The starting design was a 123-residue nanobody (VHH) modelled against ArsD, the arsenical resistance operon transcriptional repressor from Enterococcus. All structures and binding effects described here came from computation, not experiment.

Target sequence: MIISYYVFDQIDDEELFIFKSLHEDFATKEFYNRTNVKKLETNLFILSNSIKPFIENSEIFELLRREDIKSLPIIEIDKQIVKIGNYLSLEELSELTGIGMSVQRKD

Starting nanobody: EVQLVESGGGLVQAGGSLRLFCAASGFTSTSSIDAWLRQAPGKRREWVANINTGGTTRYADSVKDRFTISRDNAKNTVSLQMNSLKPEDTAIYFCARVTFSGVGGGGRITLYWGQGTQVTVSS

Numbering is sequential along each chain and follows no antibody scheme. The end of the binder's CDR3 ran alongside a target strand, with G107, I109, L111 and the adjoining framework residue W113 making backbone hydrogen bonds to target G100, S102 and Q104. Binder I33, A35, A96, V98 and F100 covered the target helix carrying F17 and S21, while CDR2 reached target K20 and E24. The framework lay against the target's Q10–D12 loop.

## Candidate 1: L111→H

Introducing L111→H in CDR3 was predicted to lower binding sharply. The leucine had sat among target E14, F17, I18 and V103, between helix and strand, with its backbone bonded to target S102 and Q104. Histidine gave no reliable pose; its polar ring probably suited this largely hydrophobic site poorly.

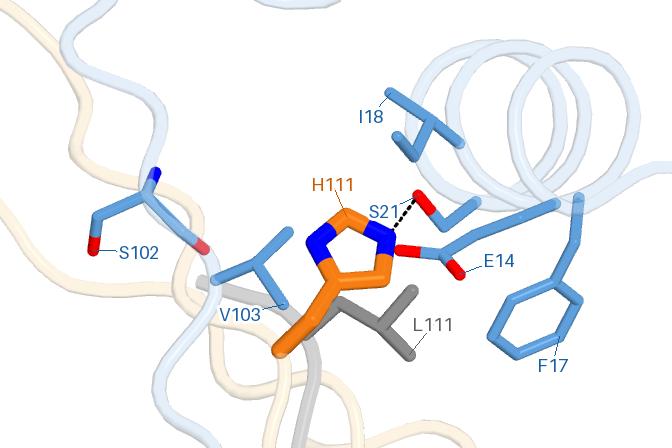
L111→H, with the old side chain gray, the new one orange, and target residues including E14, F17, I18 and V103 blue. These views use one predicted model apiece and draw its polar contacts as dashes; the text goes by what most predictions agree on, which may be fewer bonds.

## Candidate 2: L111→V

The computed consequence of L111→V was greatly weakened binding, and the complex could not be modelled with confidence. Valine is hydrophobic but shorter than leucine and branched nearer the backbone, so it may have failed to span the space between target F17, I18 and V103.

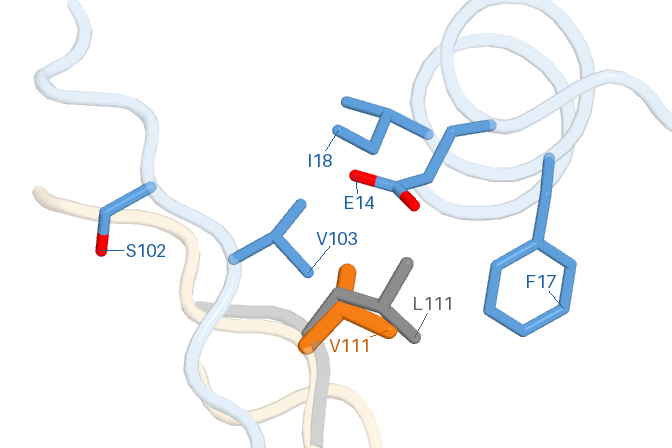
L111→V among target E14, F17, I18 and V103.

## Candidate 3: S31→F

For S31→F in CDR1, the predicted outcome was a large loss of affinity. The serine had only grazed target D25, and the mutant had no dependable pose. A bulky ring may have been hard to accommodate, but so faint a contact did not explain so large a loss.

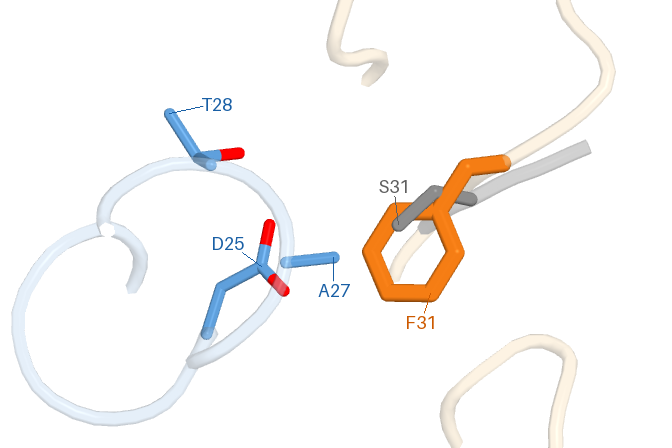
Binder S31→F near target D25, A27 and T28.

## Candidate 4: L111→N

Against the baseline, L111→N was predicted to make a far poorer binder. No convincing placement emerged. Asparagine is close to leucine in shape, which suggested that the trouble lay in offering a polar amide to target F17, I18 and V103.

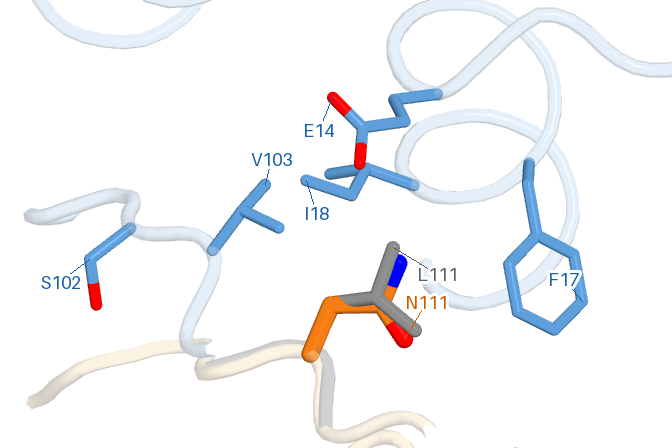
L111→N laid onto the baseline's pose, with target E14, F17, I18 and V103.

## Candidate 5: A35→W

According to the prediction, the A35→W variant bound worse than the baseline. This CDR1 alanine had rested its methyl group against target F17. With tryptophan the pose became uncertain, plausibly because there was no room for an indole. The starting design remained the baseline.

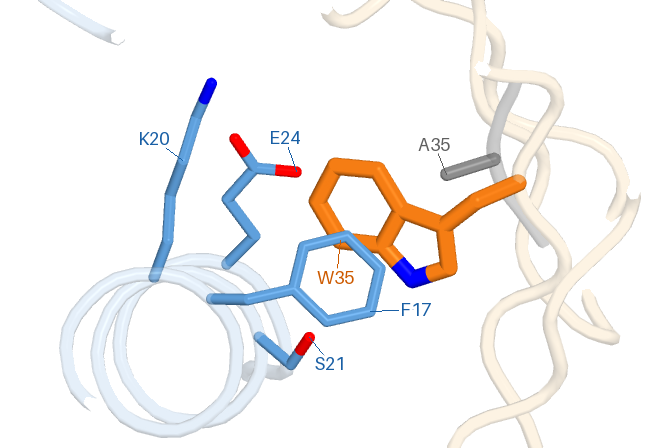
A35→W beside target F17, K20, S21 and E24.

## Candidate 6: I33→L

Introducing I33→L in CDR1 was predicted to raise binding. Both side chains lay against target S21, and the differences appeared elsewhere. Binder S31 gained a hydrogen bond to target D25, and binder R45 a salt bridge to target D12. Binder F100 traded target S21 and D25 for A27, while binder R58 lost its packing against target E24. Leucine's different branching may have let the interface settle more comfortably. The mutation was carried forward.

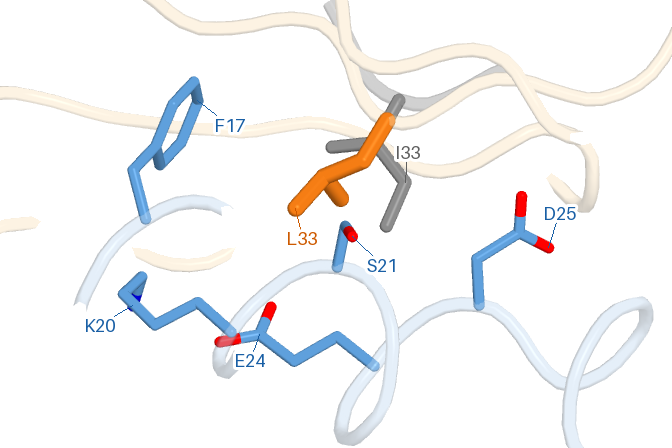
I33→L with target F17, K20, S21, E24 and D25.

## Candidate 7: G105→I

The modelled consequence of G105→I in CDR3 was weakened binding. Glycine had brushed target F31, and isoleucine merely skimmed target N36 and G98. Binder V103 picked up target F31, and binder F100 returned from target A27 to S21 and D25. Meanwhile binder R45 lost its packing against target D12, and binder W47 its backbone bond to target Q10. The added bulk seemed to disturb the fit without finding a pocket.

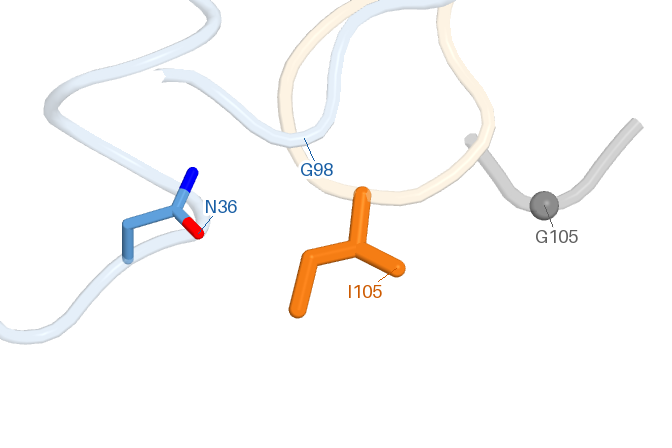
G105→I near target N36 and G98, with the old binder laid onto the new pose.

## Candidate 8: T53→S

For T53→S in CDR2, the prediction was a gain of affinity. Threonine had scarcely reached target D25, whereas serine hydrogen-bonded to it, perhaps because losing the methyl freed the hydroxyl to face the carboxylate. Binder S31 gave up its own bond to that aspartate, and CDR3 lost contacts with target A27 and T28, but binder S32 and L33 gained packing against target D25 and F17, respectively. The mutation joined I33→L in the baseline.

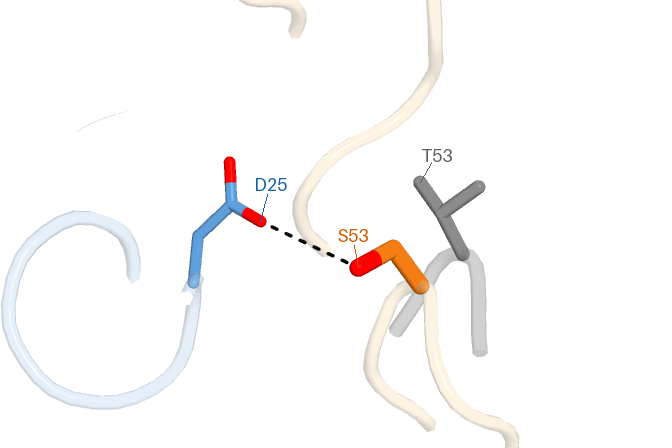
T53→S beside target D25.

## Candidate 9: L33→I

Against this baseline, the reversion L33→I was predicted to give a poorer binder. Either residue contacted target F17, S21 and E24. Elsewhere, binder I109 gained target T28 and binder R108 lost target G100. These contacts offered little explanation, but the preference for leucine had now held in two backgrounds, and it stayed.

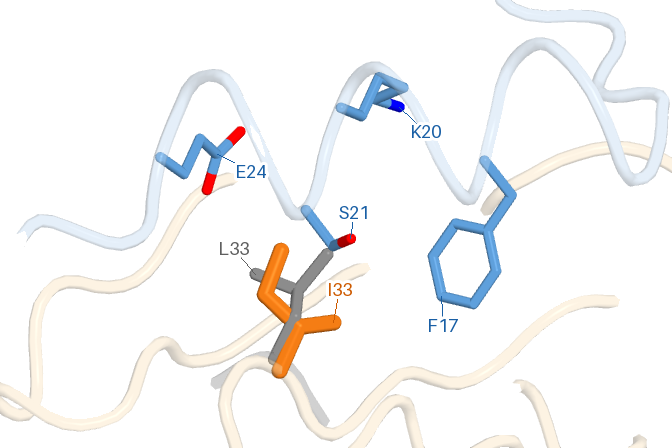
L33→I with target F17, K20, S21 and E24.

## Candidate 10: V98→S

In the prediction, the V98→S variant bound better than the baseline. This CDR3 valine had pressed against target F17 and S21; serine instead hydrogen-bonded to S21, probably giving a partner to a polar group covered by the interface. Binder S32 gained a hydrogen bond to target D25, and binder N52 and R58 settled against target E24. Some contacts went, including binder N50's hydrogen bond to that glutamate. The baseline now carried I33→L, T53→S and V98→S.

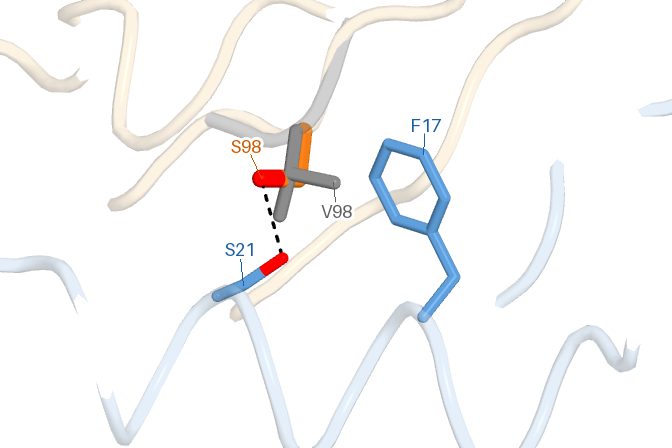
V98→S facing target F17 and S21.

## Candidate 11: S98→K

Introducing S98→K was expected to lower binding greatly. Lysine lay across target S21 without serine's hydrogen bond, reaching on to a salt bridge with target D25 and a hydrogen bond with target T28. However, binder L33 and N50 lost their contacts with target K20, and binder W47 its backbone bond to target Q10. Fitting the long side chain apparently cost more than its new bonds returned.

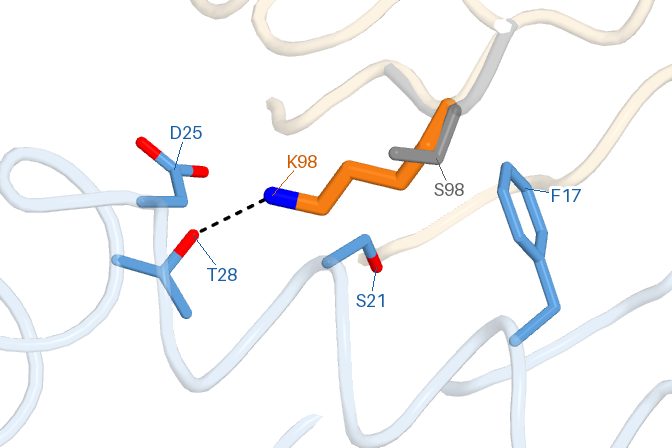
S98→K with target F17, S21, D25 and T28.

## Candidate 12: N52→M

The predicted consequence of N52→M in CDR2 was weakened binding. Asparagine had leaned on target E24 and hydrogen-bonded to its backbone; methionine kept only the packing. Binder L33 also lost target E24, though binder I109 gained target L22. A longer, nonpolar side chain may have crowded this acidic patch.

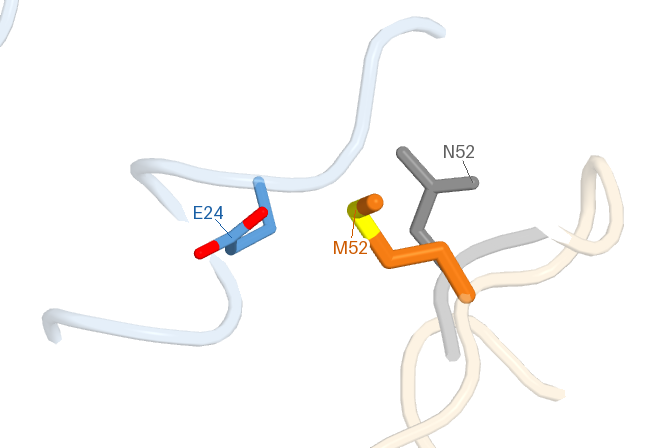
N52→M beside target E24.

## Candidate 13: G106→V

For G106→V in CDR3, the computed outcome was essentially no change in affinity. Glycine had made glancing contact with target F31, G98 and I99, and valine did so with F31 alone, while binder I109 regained target M101. The valine presumably buried too little surface to matter, and it was not kept.

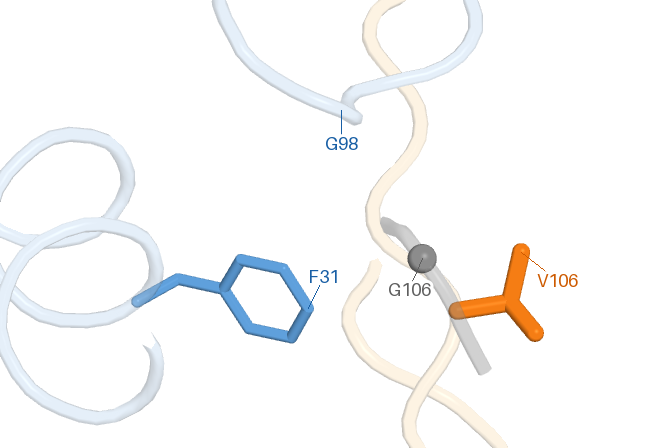
G106→V near target F31 and G98.

## Candidate 14: N52→S

Against the baseline, N52→S was predicted to leave binding about the same. Serine hardly reached target E24 and lacked asparagine's bond to its backbone. That bond therefore looked dispensable, suggesting that methionine had suffered more from its size or nonpolar character. The baseline retained asparagine.

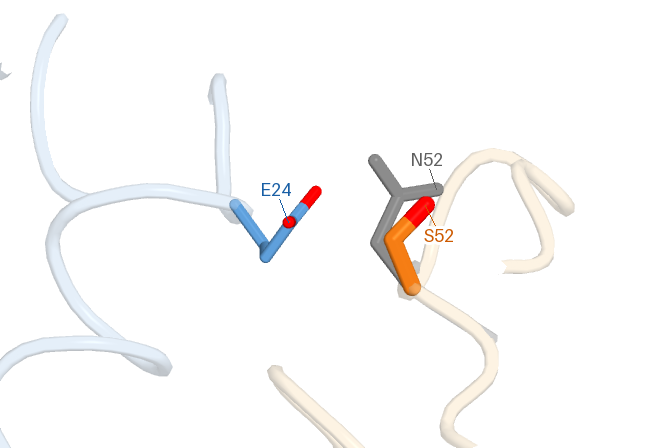
N52→S beside target E24.

## Candidate 15: G105→E

According to the prediction, the G105→E variant bound much as the baseline did. A marginal contact with target F31 gave way to an equally marginal one with target G98. Glutamate could probably remain comfortably in solvent, unlike the hydrophobic, β-branched isoleucine. Glycine stayed in the baseline.

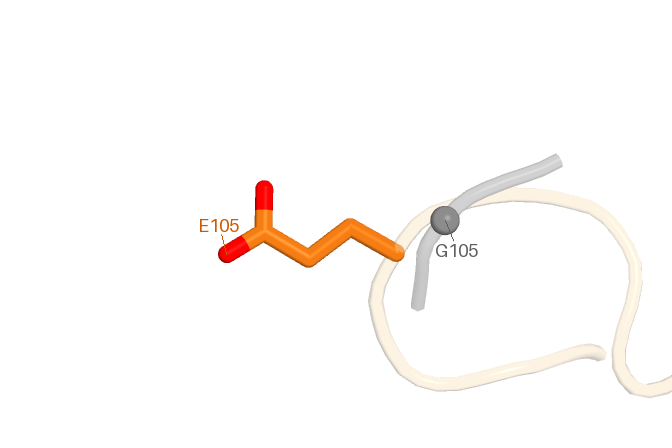
G105→E, with no target residue close enough to be drawn.

## Candidate 16: L111→D

Introducing L111→D was predicted to lower binding severely, and no trustworthy pose resulted. In leucine's place, aspartate would bury a charge against target F17, I18 and V103, with likely repulsion from target E14 as well.

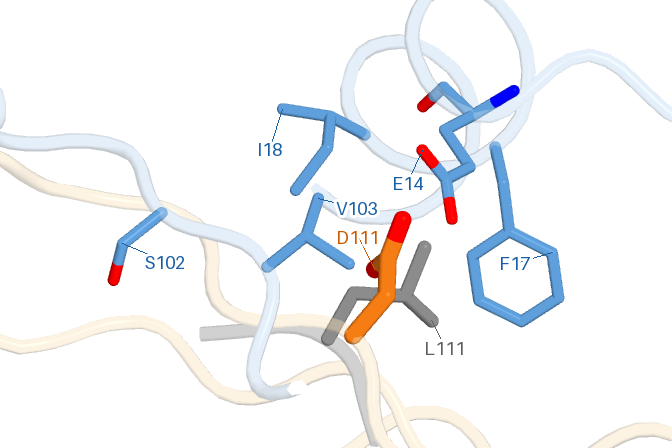
L111→D laid onto the baseline's pose, with target E14, F17, I18 and V103.

## Candidate 17: S98→L

The modelled consequence of S98→L was much weaker binding. Leucine contacted target F17, I18 and S21 but could not make serine's hydrogen bond. Binder S32 bonded to target S21 instead, and binder R44 formed a salt bridge with target D13. Yet binder L33, R58 and W113 lost their packing against target F17, E24 and E14, respectively. Like lysine, leucine seemed too large to let its neighbours seat against the helix.

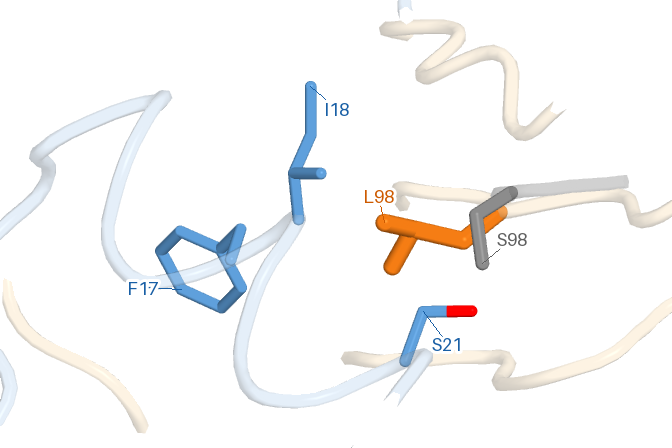
S98→L with target F17, I18 and S21.

## The overall best

The best design in the series combined I33→L, T53→S and V98→S, and was predicted to bind far better than the start, with a confidently modelled interface.

Final nanobody: EVQLVESGGGLVQAGGSLRLFCAASGFTSTSSLDAWLRQAPGKRREWVANINSGGTTRYADSVKDRFTISRDNAKNTVSLQMNSLKPEDTAIYFCARSTFSGVGGGGRITLYWGQGTQVTVSS

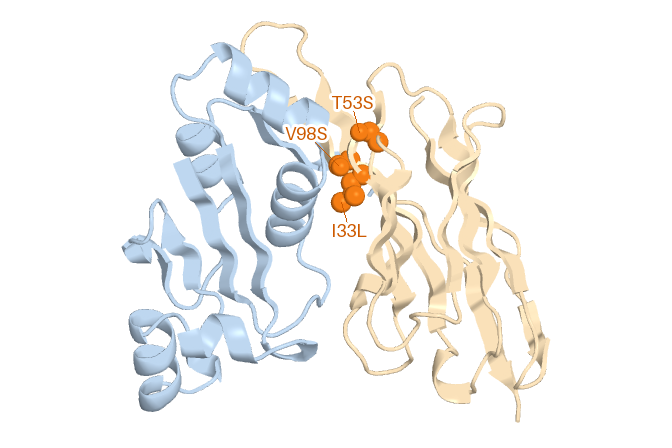
The final complex, with the target pale blue, the binder pale orange, and the side chains changed by I33→L, T53→S and V98→S as orange spheres.

## What this target wanted

The predictions favored a binder that held the target's strand and helix together. Binder G107, I109 and L111 paired through their backbones with target G100, S102 and Q104, while framework R45 and W47 held the target's Q10–D12 loop. Of these, only position 111 was varied, and it appeared to need leucine's length as well as its hydrophobicity: histidine, valine, asparagine and aspartate all brought large predicted losses.

Facing target F17 and S21, the predictions favored leucine over isoleucine at binder position 33, alanine over tryptophan at 35, and a small, hydrogen-bonding serine at 98. Near the target's acidic E24 and D25, they favored compact polar residues, with serine at binder position 53 and asparagine or serine at 52. Binder positions 105 and 106 were peripheral, tolerating glutamate and valine, respectively, without benefit.

Besides replacing binder L111, the main thing the predictions disfavored was added bulk: phenylalanine at binder position 31, tryptophan at 35, methionine at 52, isoleucine at 105, and lysine or leucine at 98, even where the larger residue made new contacts of its own.